Engineer: The site on this bacterial DUF3846 domain-containing protein mixes hydrophobic side chains, acidic residues and exposed backbone. A nanobody has to cover the oily parts while making up for the water it strips from the polar ones.

The target sequence is: MNVLIVEPEKVPREAEIGSSLKDMQEIVDGYIEAVYPYDDPVALVCNEEGKLNGLPLNRKLEDYDIIAGTFFICGLKEDNFDSLPPDLMTKYKEKFAQPEQFVRLGRSIIAVPMEPENEPKQPRQKKEPGHDER

The starting nanobody is: QLQLVETGGGLVKPGGSLRLSCVVSGFSVNLYRMAWVRQAPGKELEWVSDIWALFDDIYYADSVKGRFTISTDNAKNTLYLQMSSLKPEDTAVYYCARVQNYGGERKVYWGQGTQVTVSS

Predicted structure:
């Protein structure tokens, strides 16, 4: 299925991924969680233990949370995960276009825009799955 | 708007069976991890079973493995717990719950609970 992958300190990228639980766990490097923070028919799939496992802070989730580690956005169709439609792919690619770094100011954590990293292309690496049972 | 309504509790003899139902509205039972959690009198909450029906990802506590079966019916937006070989120690209030874990925190939306009493 076609999804938008959002990695810490990188611009978002479109990718085709498998639809199994294992395939999704490999993307987020651990157990997955899905949240539905938008009115659009989309799921935001992230690592359920990202902050506990010390994954790098990635993006703000609206005004109320920070997502740690890699996450992806997929579509919703008939109560199932599905490919992200092209119009929504464009919308969320723009929404997450600006990578963020996170700075502690007293007891608060503030998101600050940063320049995207220029990365040389590399072979795809397999990630260790987290827990694959619950 | 969001509602979880449990039914099917009651009095049953040891060795008997019950099926609990949780009718859900305001969200899809298929898109969230759903759980059964119980509280016996004077005891802490005990996680009984959970399912993420989208992935057929199912968990059972050791105390209920082989006796209880969790399932969903997406067309009816309903979660079930089929309980067999019931024991007096299964006596509790059983709660249906919607569960999300992210950022290291568990968010739970609770139903009202249904009483199950296993007694002679």
């Amino acid at each position: 299925m076609n999804v938008l992958i959002v990695e810490p300190e990188k611009v978002p990228r479109e990718a085709e991924i498998g639809s199994s639980l294992k395939d999704m766990q490999e993307i987020v490097d651990g157990y997955i969680e899905a949240v539905y923070p938008y009115d659009d028919p989309v799921a935001l799939v992230c690592n359920e233990e990202g902050k506990l496992n010390g994954l790098p802070l990635n993006r703000k989730l609206e005004d109320y949370d920070i997502i740690a580690g890699t996450f992806f956005i997929c579509g919703l169709k008939e109560d199932n995960f599905d490919s992200l439609p092209p119009d929504l792919m464009t919308k969320y690619k723009e929404k997450f276009a600006q990578p963020e770094q996170f700075v502690r100011l007293g007891r608060s954590i503030i998101a600050v825009p940063m320049e995207p990293e220029n990365e040389p292309k590399q072979p795809r690496q397999k990630k260790e799955p987290g827990h694959d049972e619950r | 708007q969001l509602q979880l309504v449990e039914t099917g509790g009651g009095l049953v003899k040891p060795g008997g069976s019950l099926r609990l139902s949780c009718v859900v509205s305001g969200f899809s039972v298929n898109l969230y991890r759903m759980a059964w959690v119980r509280q016996a009198p004077g005891k802490e909450l005990e996680w009984v079973s959970d399912i993420w029906a989208l992935f057929d990802d199912i968990y059972y506590a050791d105390s209920v493995k082989g006796r209880f079966t969790i399932s969903t019916d997406n067309a009816k937006n309903t979660l079930y717990l089929q309980m067999s070989s019931l024991k007096p120690e299964d006596t509790a209030v059983y709660y249906c719950a919607r569960v999300q874990n992210y950022g290291g925190e568990r968010k739970v939306y609770w139903g009202q609970g249904t009483q199950v009493t296993v007694s002679s």

What kind of evidence is there for its variants?

Analyst: The structures are generated by a model, and each effect on binding is predicted from them, not measured.

Engineer: Then start in the binder's CDR1, with Asn30 to His.

Analyst: Predicted affinity is lower than for the starting design. Like Asn, His hydrogen-bonds to the backbone of target Asp79. It also rests against that residue and bonds to target Asn80, while binder Ser28 loses its packing on Asp79. The ring may crowd its neighbour, so extra contacts need not mean a gain. Asn30 stays.

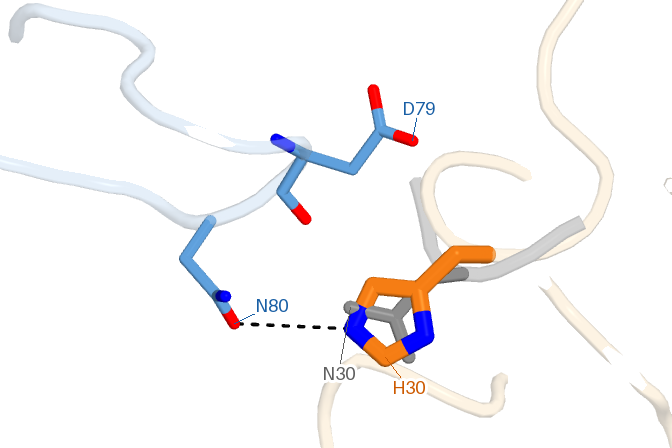
Binder Asn30 to His, with the old side chain gray, the new one orange, and target Asp79 and Asn80 blue. Here and below, any dashes link polar atoms that lie close in one sampled model; the text goes by what most predictions agree on, which may be fewer bonds.

Engineer: What about Tyr59 to Val, in CDR2?

Analyst: Predicted binding is about the same. Neither residue holds a lasting contact with the target, which probably explains why the ring is dispensable. Binder Tyr102 picks up a contact with target Leu61, to no evident benefit, and the mutation is not kept.

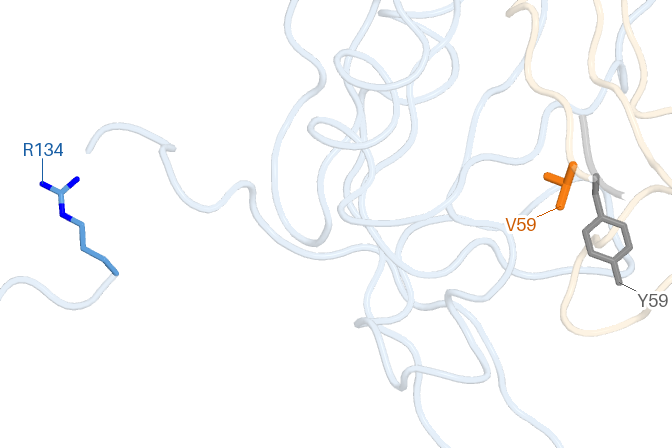
Binder Tyr59 to Val, shown with target Arg134.

Engineer: And Leu54 to Val, in the same loop?

Analyst: That variant is predicted to bind far more weakly. Leu54 lies against target Asn80 and Phe81, whereas Val reaches only Asn80. Both side chains are hydrophobic, but Val is a carbon shorter, and the reach to the aromatic ring seems to matter. Leu54 remains.

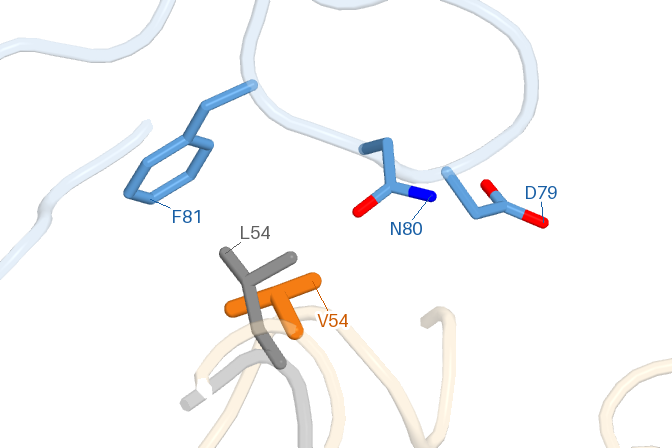
Binder Leu54 to Val, with target Asp79, Asn80 and Phe81.

Engineer: How does Tyr59 to Glu fare?

Analyst: It leaves predicted affinity essentially unchanged. Glu finds no stable partner on the target either. Aromatic, branched and acidic residues fare alike here, suggesting that the position lies outside the working interface. Tyr59 is retained.

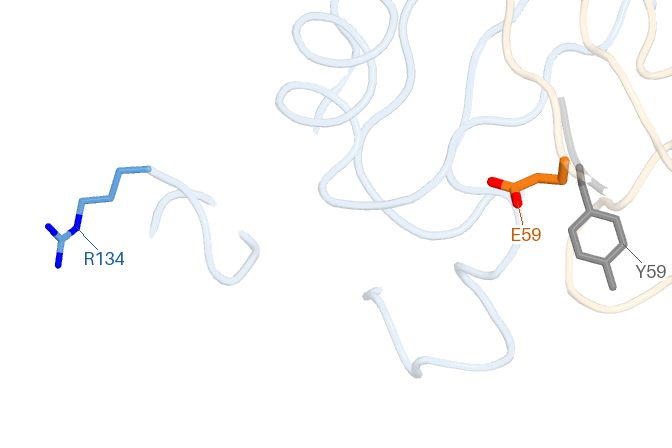
Binder Tyr59 to Glu, shown with target Arg134.

Engineer: What happens next door, with Ile58 to Glu?

Analyst: By the model, it is about as likely to bind. Neither Ile nor Glu engages the target consistently, so the new charge apparently has little to act on. The starting nanobody is still the best design so far.

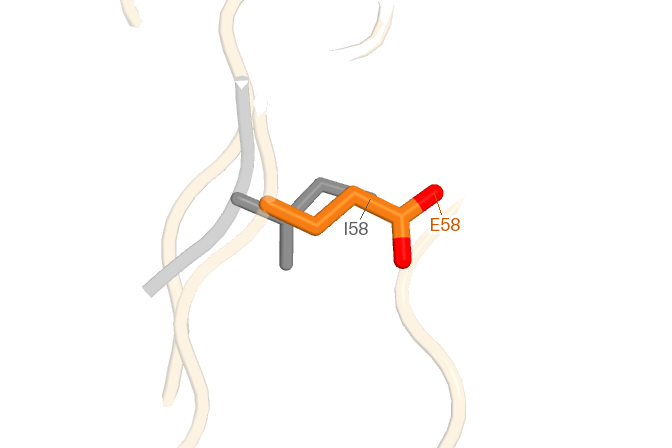
Binder Ile58 to Glu, with no target residue near enough to be drawn.

Engineer: In CDR3, what does Asn101 to Trp do?

Analyst: It lowers predicted affinity. Both residues hydrogen-bond through their backbone to target Glu33 and sit against target Glu48, so the contacts do not explain the loss. A large, mostly nonpolar ring may suit these acidic surroundings poorly, but that is a guess. Asn101 stays.

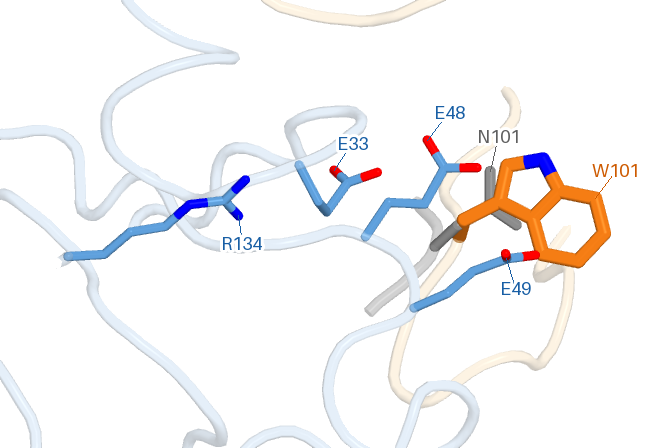
Binder Asn101 to Trp, with target Glu33, Glu48, Glu49 and Arg134.

Engineer: Back in CDR2, what about Asp57 to Leu?

Analyst: This one is predicted to bind more tightly. Asp57 touches target Leu21, and Leu keeps that contact while adding target Glu133. Elsewhere, binder Arg33 gains salt bridges to target Glu33 and Glu48 and a hydrogen bond to the backbone of target Ile32. Leu is plausibly a better neighbour for a hydrophobic residue, and removing the carboxylate may free Arg33 to pair with the target's acids. The Leu57 variant becomes the best design so far.

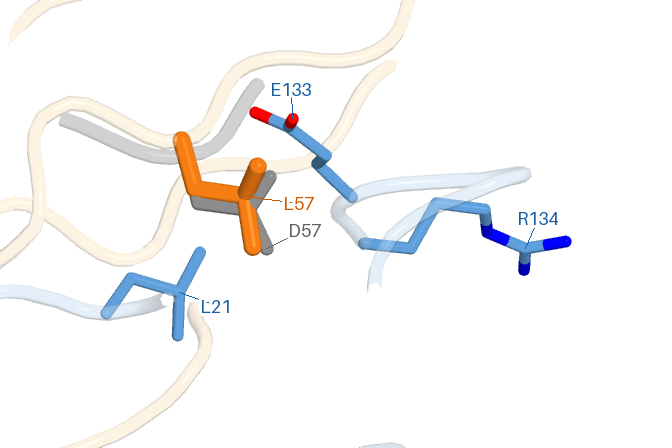
Binder Asp57 to Leu, with target Leu21, Glu133 and Arg134.

Engineer: On that background, how does Gly103 to Glu in CDR3 compare?

Analyst: Predicted affinity is higher. In this background Gly103 only grazes target Glu48 and Lys51. Glu103 makes a backbone-to-backbone hydrogen bond with Glu48 and nestles against target Glu49, Gly50 and Lys51. Its side chain also bonds to the backbone of target Gly50, Lys51 and Leu52.

Those last residues are helical, and the start of a helix exposes NH groups that a carboxylate can cap. That would explain why an acid suits a spot so close to other acids. Binder Tyr102 loses contact with target Val35 and Leu61, but the balance is favorable, and Glu103 is carried forward with Leu57.

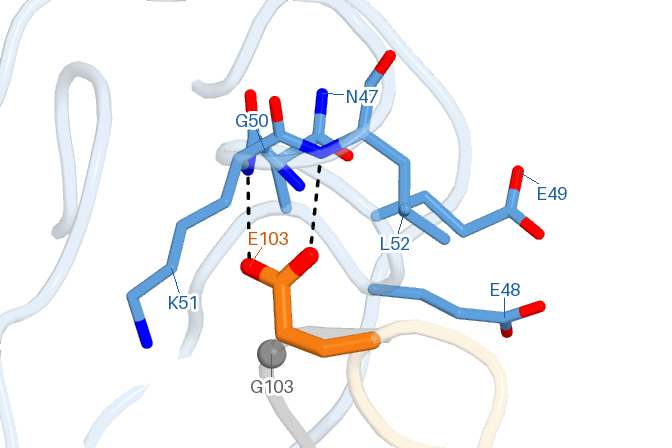
Binder Gly103 to Glu, with the target stretch from Asn47 to Leu52.

Engineer: And the adjacent mutation, Gly104 to Phe?

Analyst: The model makes it much less likely to bind. Gly104 just brushes target Leu52, while Phe presses on target Lys51 and Asp65. Binder Ser28 and Tyr102 gain contacts too, but CDR3 pays a price. Glu103 loses its backbone bond to target Glu48, Tyr102 its hydrogen bond to target Asp65, and Gln100 its packing on target Glu33. The loop may need glycine's small size or flexibility to seat its other residues, and Gly104 stays.

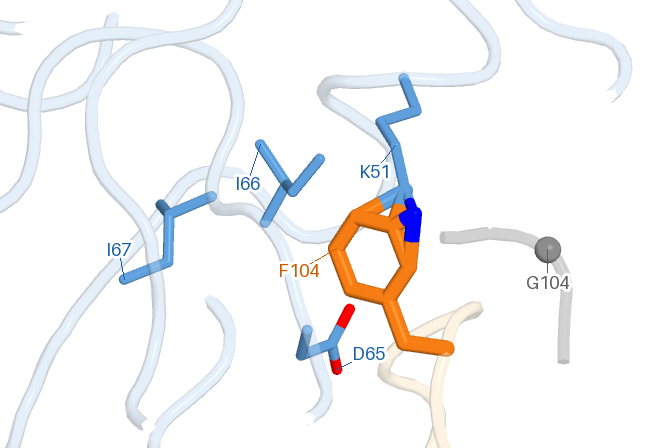
Binder Gly104 to Phe, with the old binder laid onto the new pose beside target Lys51, Asp65, Ile66 and Ile67.

Engineer: What does the round with Leu57 to Tyr show?

Analyst: Weaker predicted binding. In the best design so far, Leu57 sits against target Leu21, which Tyr hardly meets. The longer, flat side chain probably fits this space less well. Leu57 is kept.

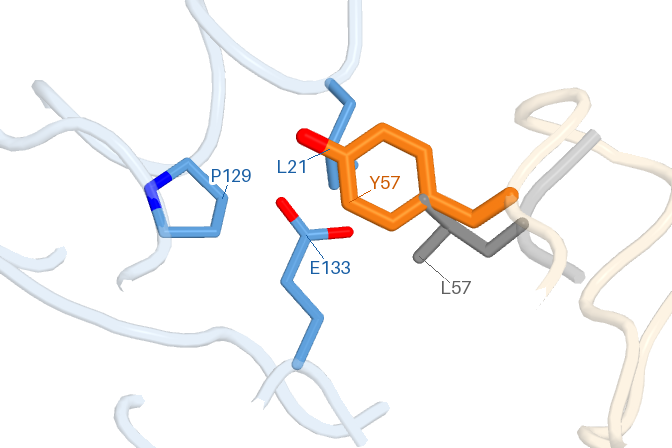
Binder Leu57 to Tyr, with target Leu21, Pro129 and Glu133.

Engineer: How about Tyr102 to His, in CDR3?

Analyst: It is more likely to bind, by the model. Tyr102 touches and hydrogen-bonds to target Asp65. His keeps a bond to Asp65 while also bonding to and resting on target Glu33. Binder Gln100 gains a hydrogen bond to Glu33 as well, and Leu57 contacts target Glu133.

In exchange, binder Arg33 loses its links to target Ile32 and Glu33, and binder Leu31 its contact with target Asn80. A compact ring with two nitrogens seems well suited to bridging carboxylates, especially if they encourage it to take up a proton. His102 joins Leu57 and Glu103 in the best design so far.

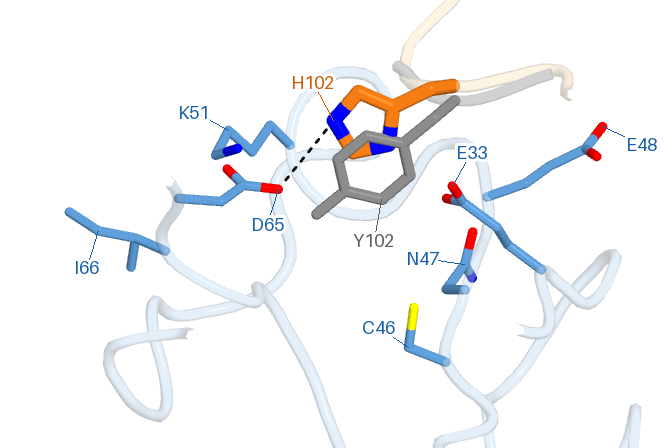
Binder Tyr102 to His, with target residues including Glu33, Glu48 and Asp65.

Engineer: Returning to CDR1, what comes of Asn30 to Glu?

Analyst: Predicted affinity is far lower. The nanobody adopts a different pose, and the hydrogen bond to the backbone of target Asp79 is gone. Glu30 instead forms a salt bridge with target Arg104 and touches target Ile109. Repulsion from Asp79 may disfavor the original arrangement, and a salt bridge in another pose is no evidence of improvement. Asn30 remains.

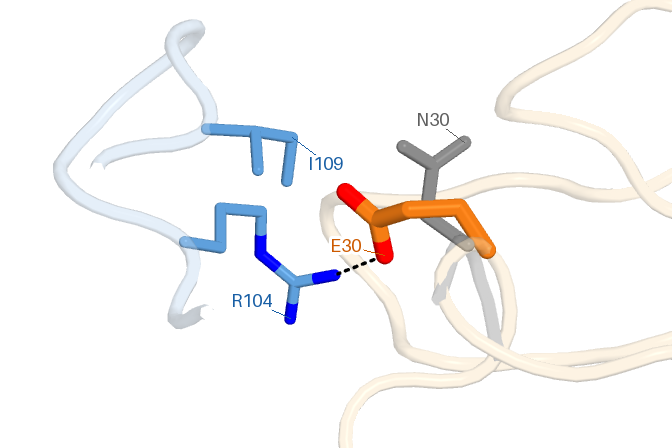
Binder Asn30 to Glu, with the old binder laid onto the new pose beside target Arg104 and Ile109.

Engineer: What about Glu103 to Val?

Analyst: It is predicted to bind much more weakly. The pose shifts, and Val lies against target Val35, with none of Glu's bonds to the target backbone at Glu48 or the helix. Binder Ser28, Trp52 and Asn101 gain contacts, but Arg33 and Leu57 lose their packing on the target's C-terminal tail. Val's side chain cannot accept hydrogen bonds, which fits the capping interpretation. Glu103 stays.

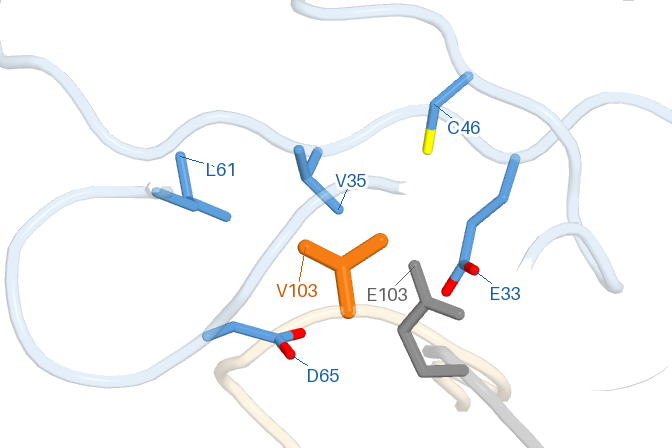
Binder Glu103 to Val, with the old binder laid onto the new pose beside target Glu33, Val35, Cys46, Leu61 and Asp65.

Engineer: And Glu103 back to Gly, now that His102 is present?

Analyst: Predicted affinity falls steeply. Gly only skims target Glu48, Lys51 and Leu52. Binder Trp52 and Asn101 again gain contacts, and the tail packing is again lost. Since Gly adds no bulk, the likely cause is the absence of what Glu supplies. The reversion is not kept.

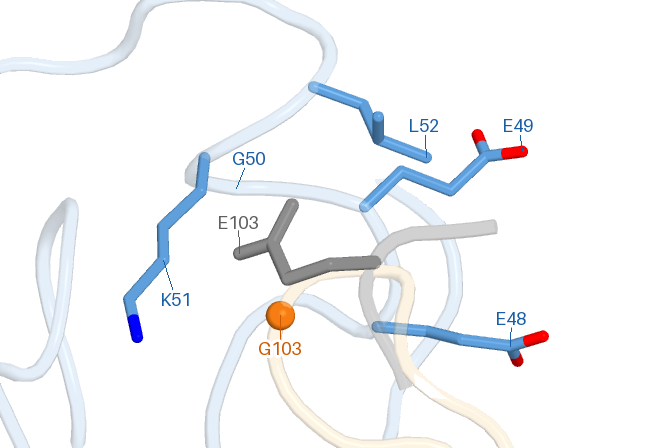
Binder Glu103 to Gly, with the target stretch from Glu48 to Leu52.

Engineer: How does Glu103 to Phe do?

Analyst: By the model, it is far less likely to bind. Phe preserves the backbone bond with target Glu48 and lies against target Cys46, Lys51, Asp65 and Ile67, but the side-chain bonds to the helix disappear. Binder Arg33 and Asn101 gain hydrogen bonds, while Gln100 loses its bond to target Glu33. Added packing apparently cannot replace the cap, so Glu103 is retained.

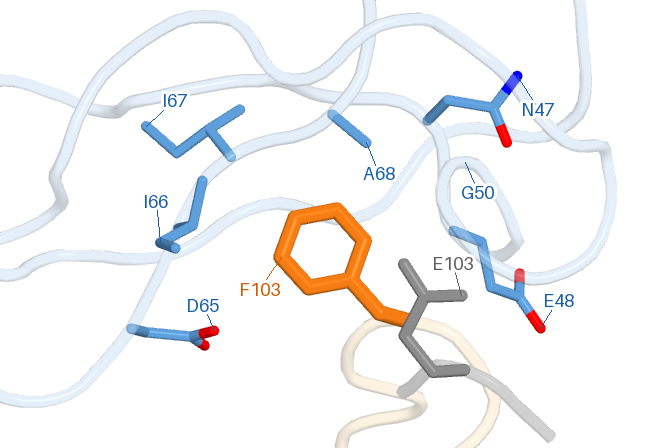
Binder Glu103 to Phe, with target residues including Glu48, Gly50, Asp65 and Ile67.

Engineer: And Glu103 to Asn?

Analyst: Predicted affinity is lower, though the loss is smaller than with Val, Gly or Phe. Asn keeps most of Glu's contacts, including bonds to the backbone of target Gly50 and Lys51, but misses Leu52. Binder Arg33 and Leu57 also lose their tail packing. A shorter, neutral amide seems to make a partial cap, consistent with its intermediate result. Glu103 stays.

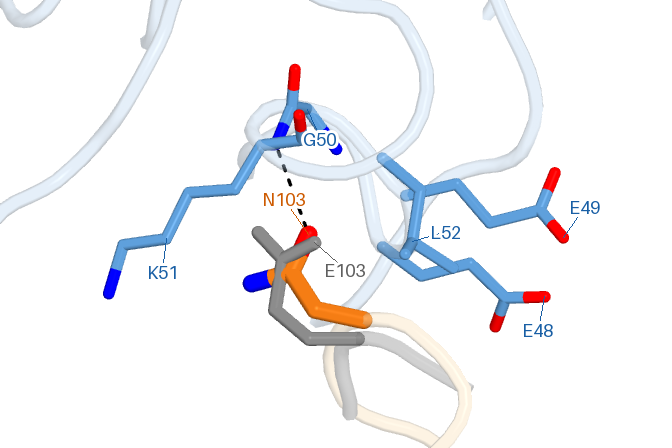
Binder Glu103 to Asn, with the target stretch from Glu48 to Leu52.

Engineer: Which variant comes out best overall?

Analyst: The one combining Asp57 to Leu, Tyr102 to His and Gly103 to Glu. It is predicted to bind far more tightly than the starting nanobody, and its interface is modelled with confidence.

Its sequence is: QLQLVETGGGLVKPGGSLRLSCVVSGFSVNLYRMAWVRQAPGKELEWVSDIWALFDLIYYADSVKGRFTISTDNAKNTLYLQMSSLKPEDTAVYYCARVQNHEGERKVYWGQGTQVTVSS

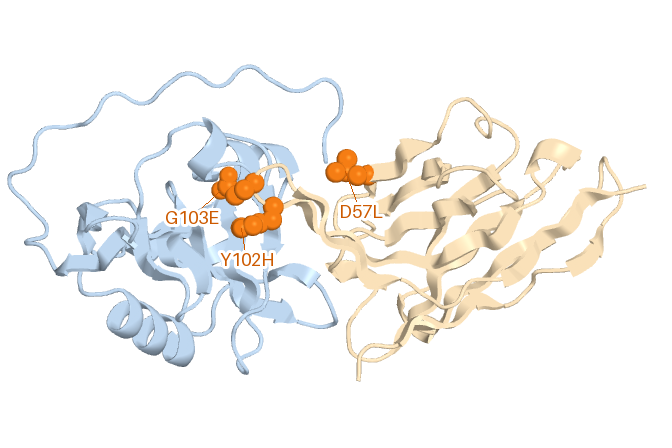
The whole final complex, with the target pale blue, the binder pale orange, and the side chains that differ from the start as orange spheres.

Engineer: So what does this target want from a binder?

Analyst: In CDR3, the predictions favor precisely placed polar groups: Glu103 against the target backbone from Gly50 to Leu52, His102 between target Glu33 and Asp65, and a small, flexible Gly104 beside them.

In CDR2 they favor leucines, with Leu54 reaching target Phe81 and Leu57 lying, in the final model, against target Glu133 and Arg134. In CDR1 they favor a compact, neutral Asn30 at the backbone of target Asp79.

Binder Leu31, Tyr32, Trp52 and Phe55 cover a largely hydrophobic surface that includes target Leu21, Ile32, Tyr36 and Phe81. Binder Arg33 pairs with target Glu48, and binder Gln100 bonds to target Glu33 and Ala34. These positions are not varied, so their importance is inferred from contacts alone. Binder positions 58 and 59 tolerate the substitutions tried.

The predictions argue against shortening Leu54, placing an acid at binder position 30 or 57, or adding bulky rings at 30, 57, 101 or 104. They also consistently disfavor giving up Glu103's hydrogen bonds to the target helix, even in return for new packing.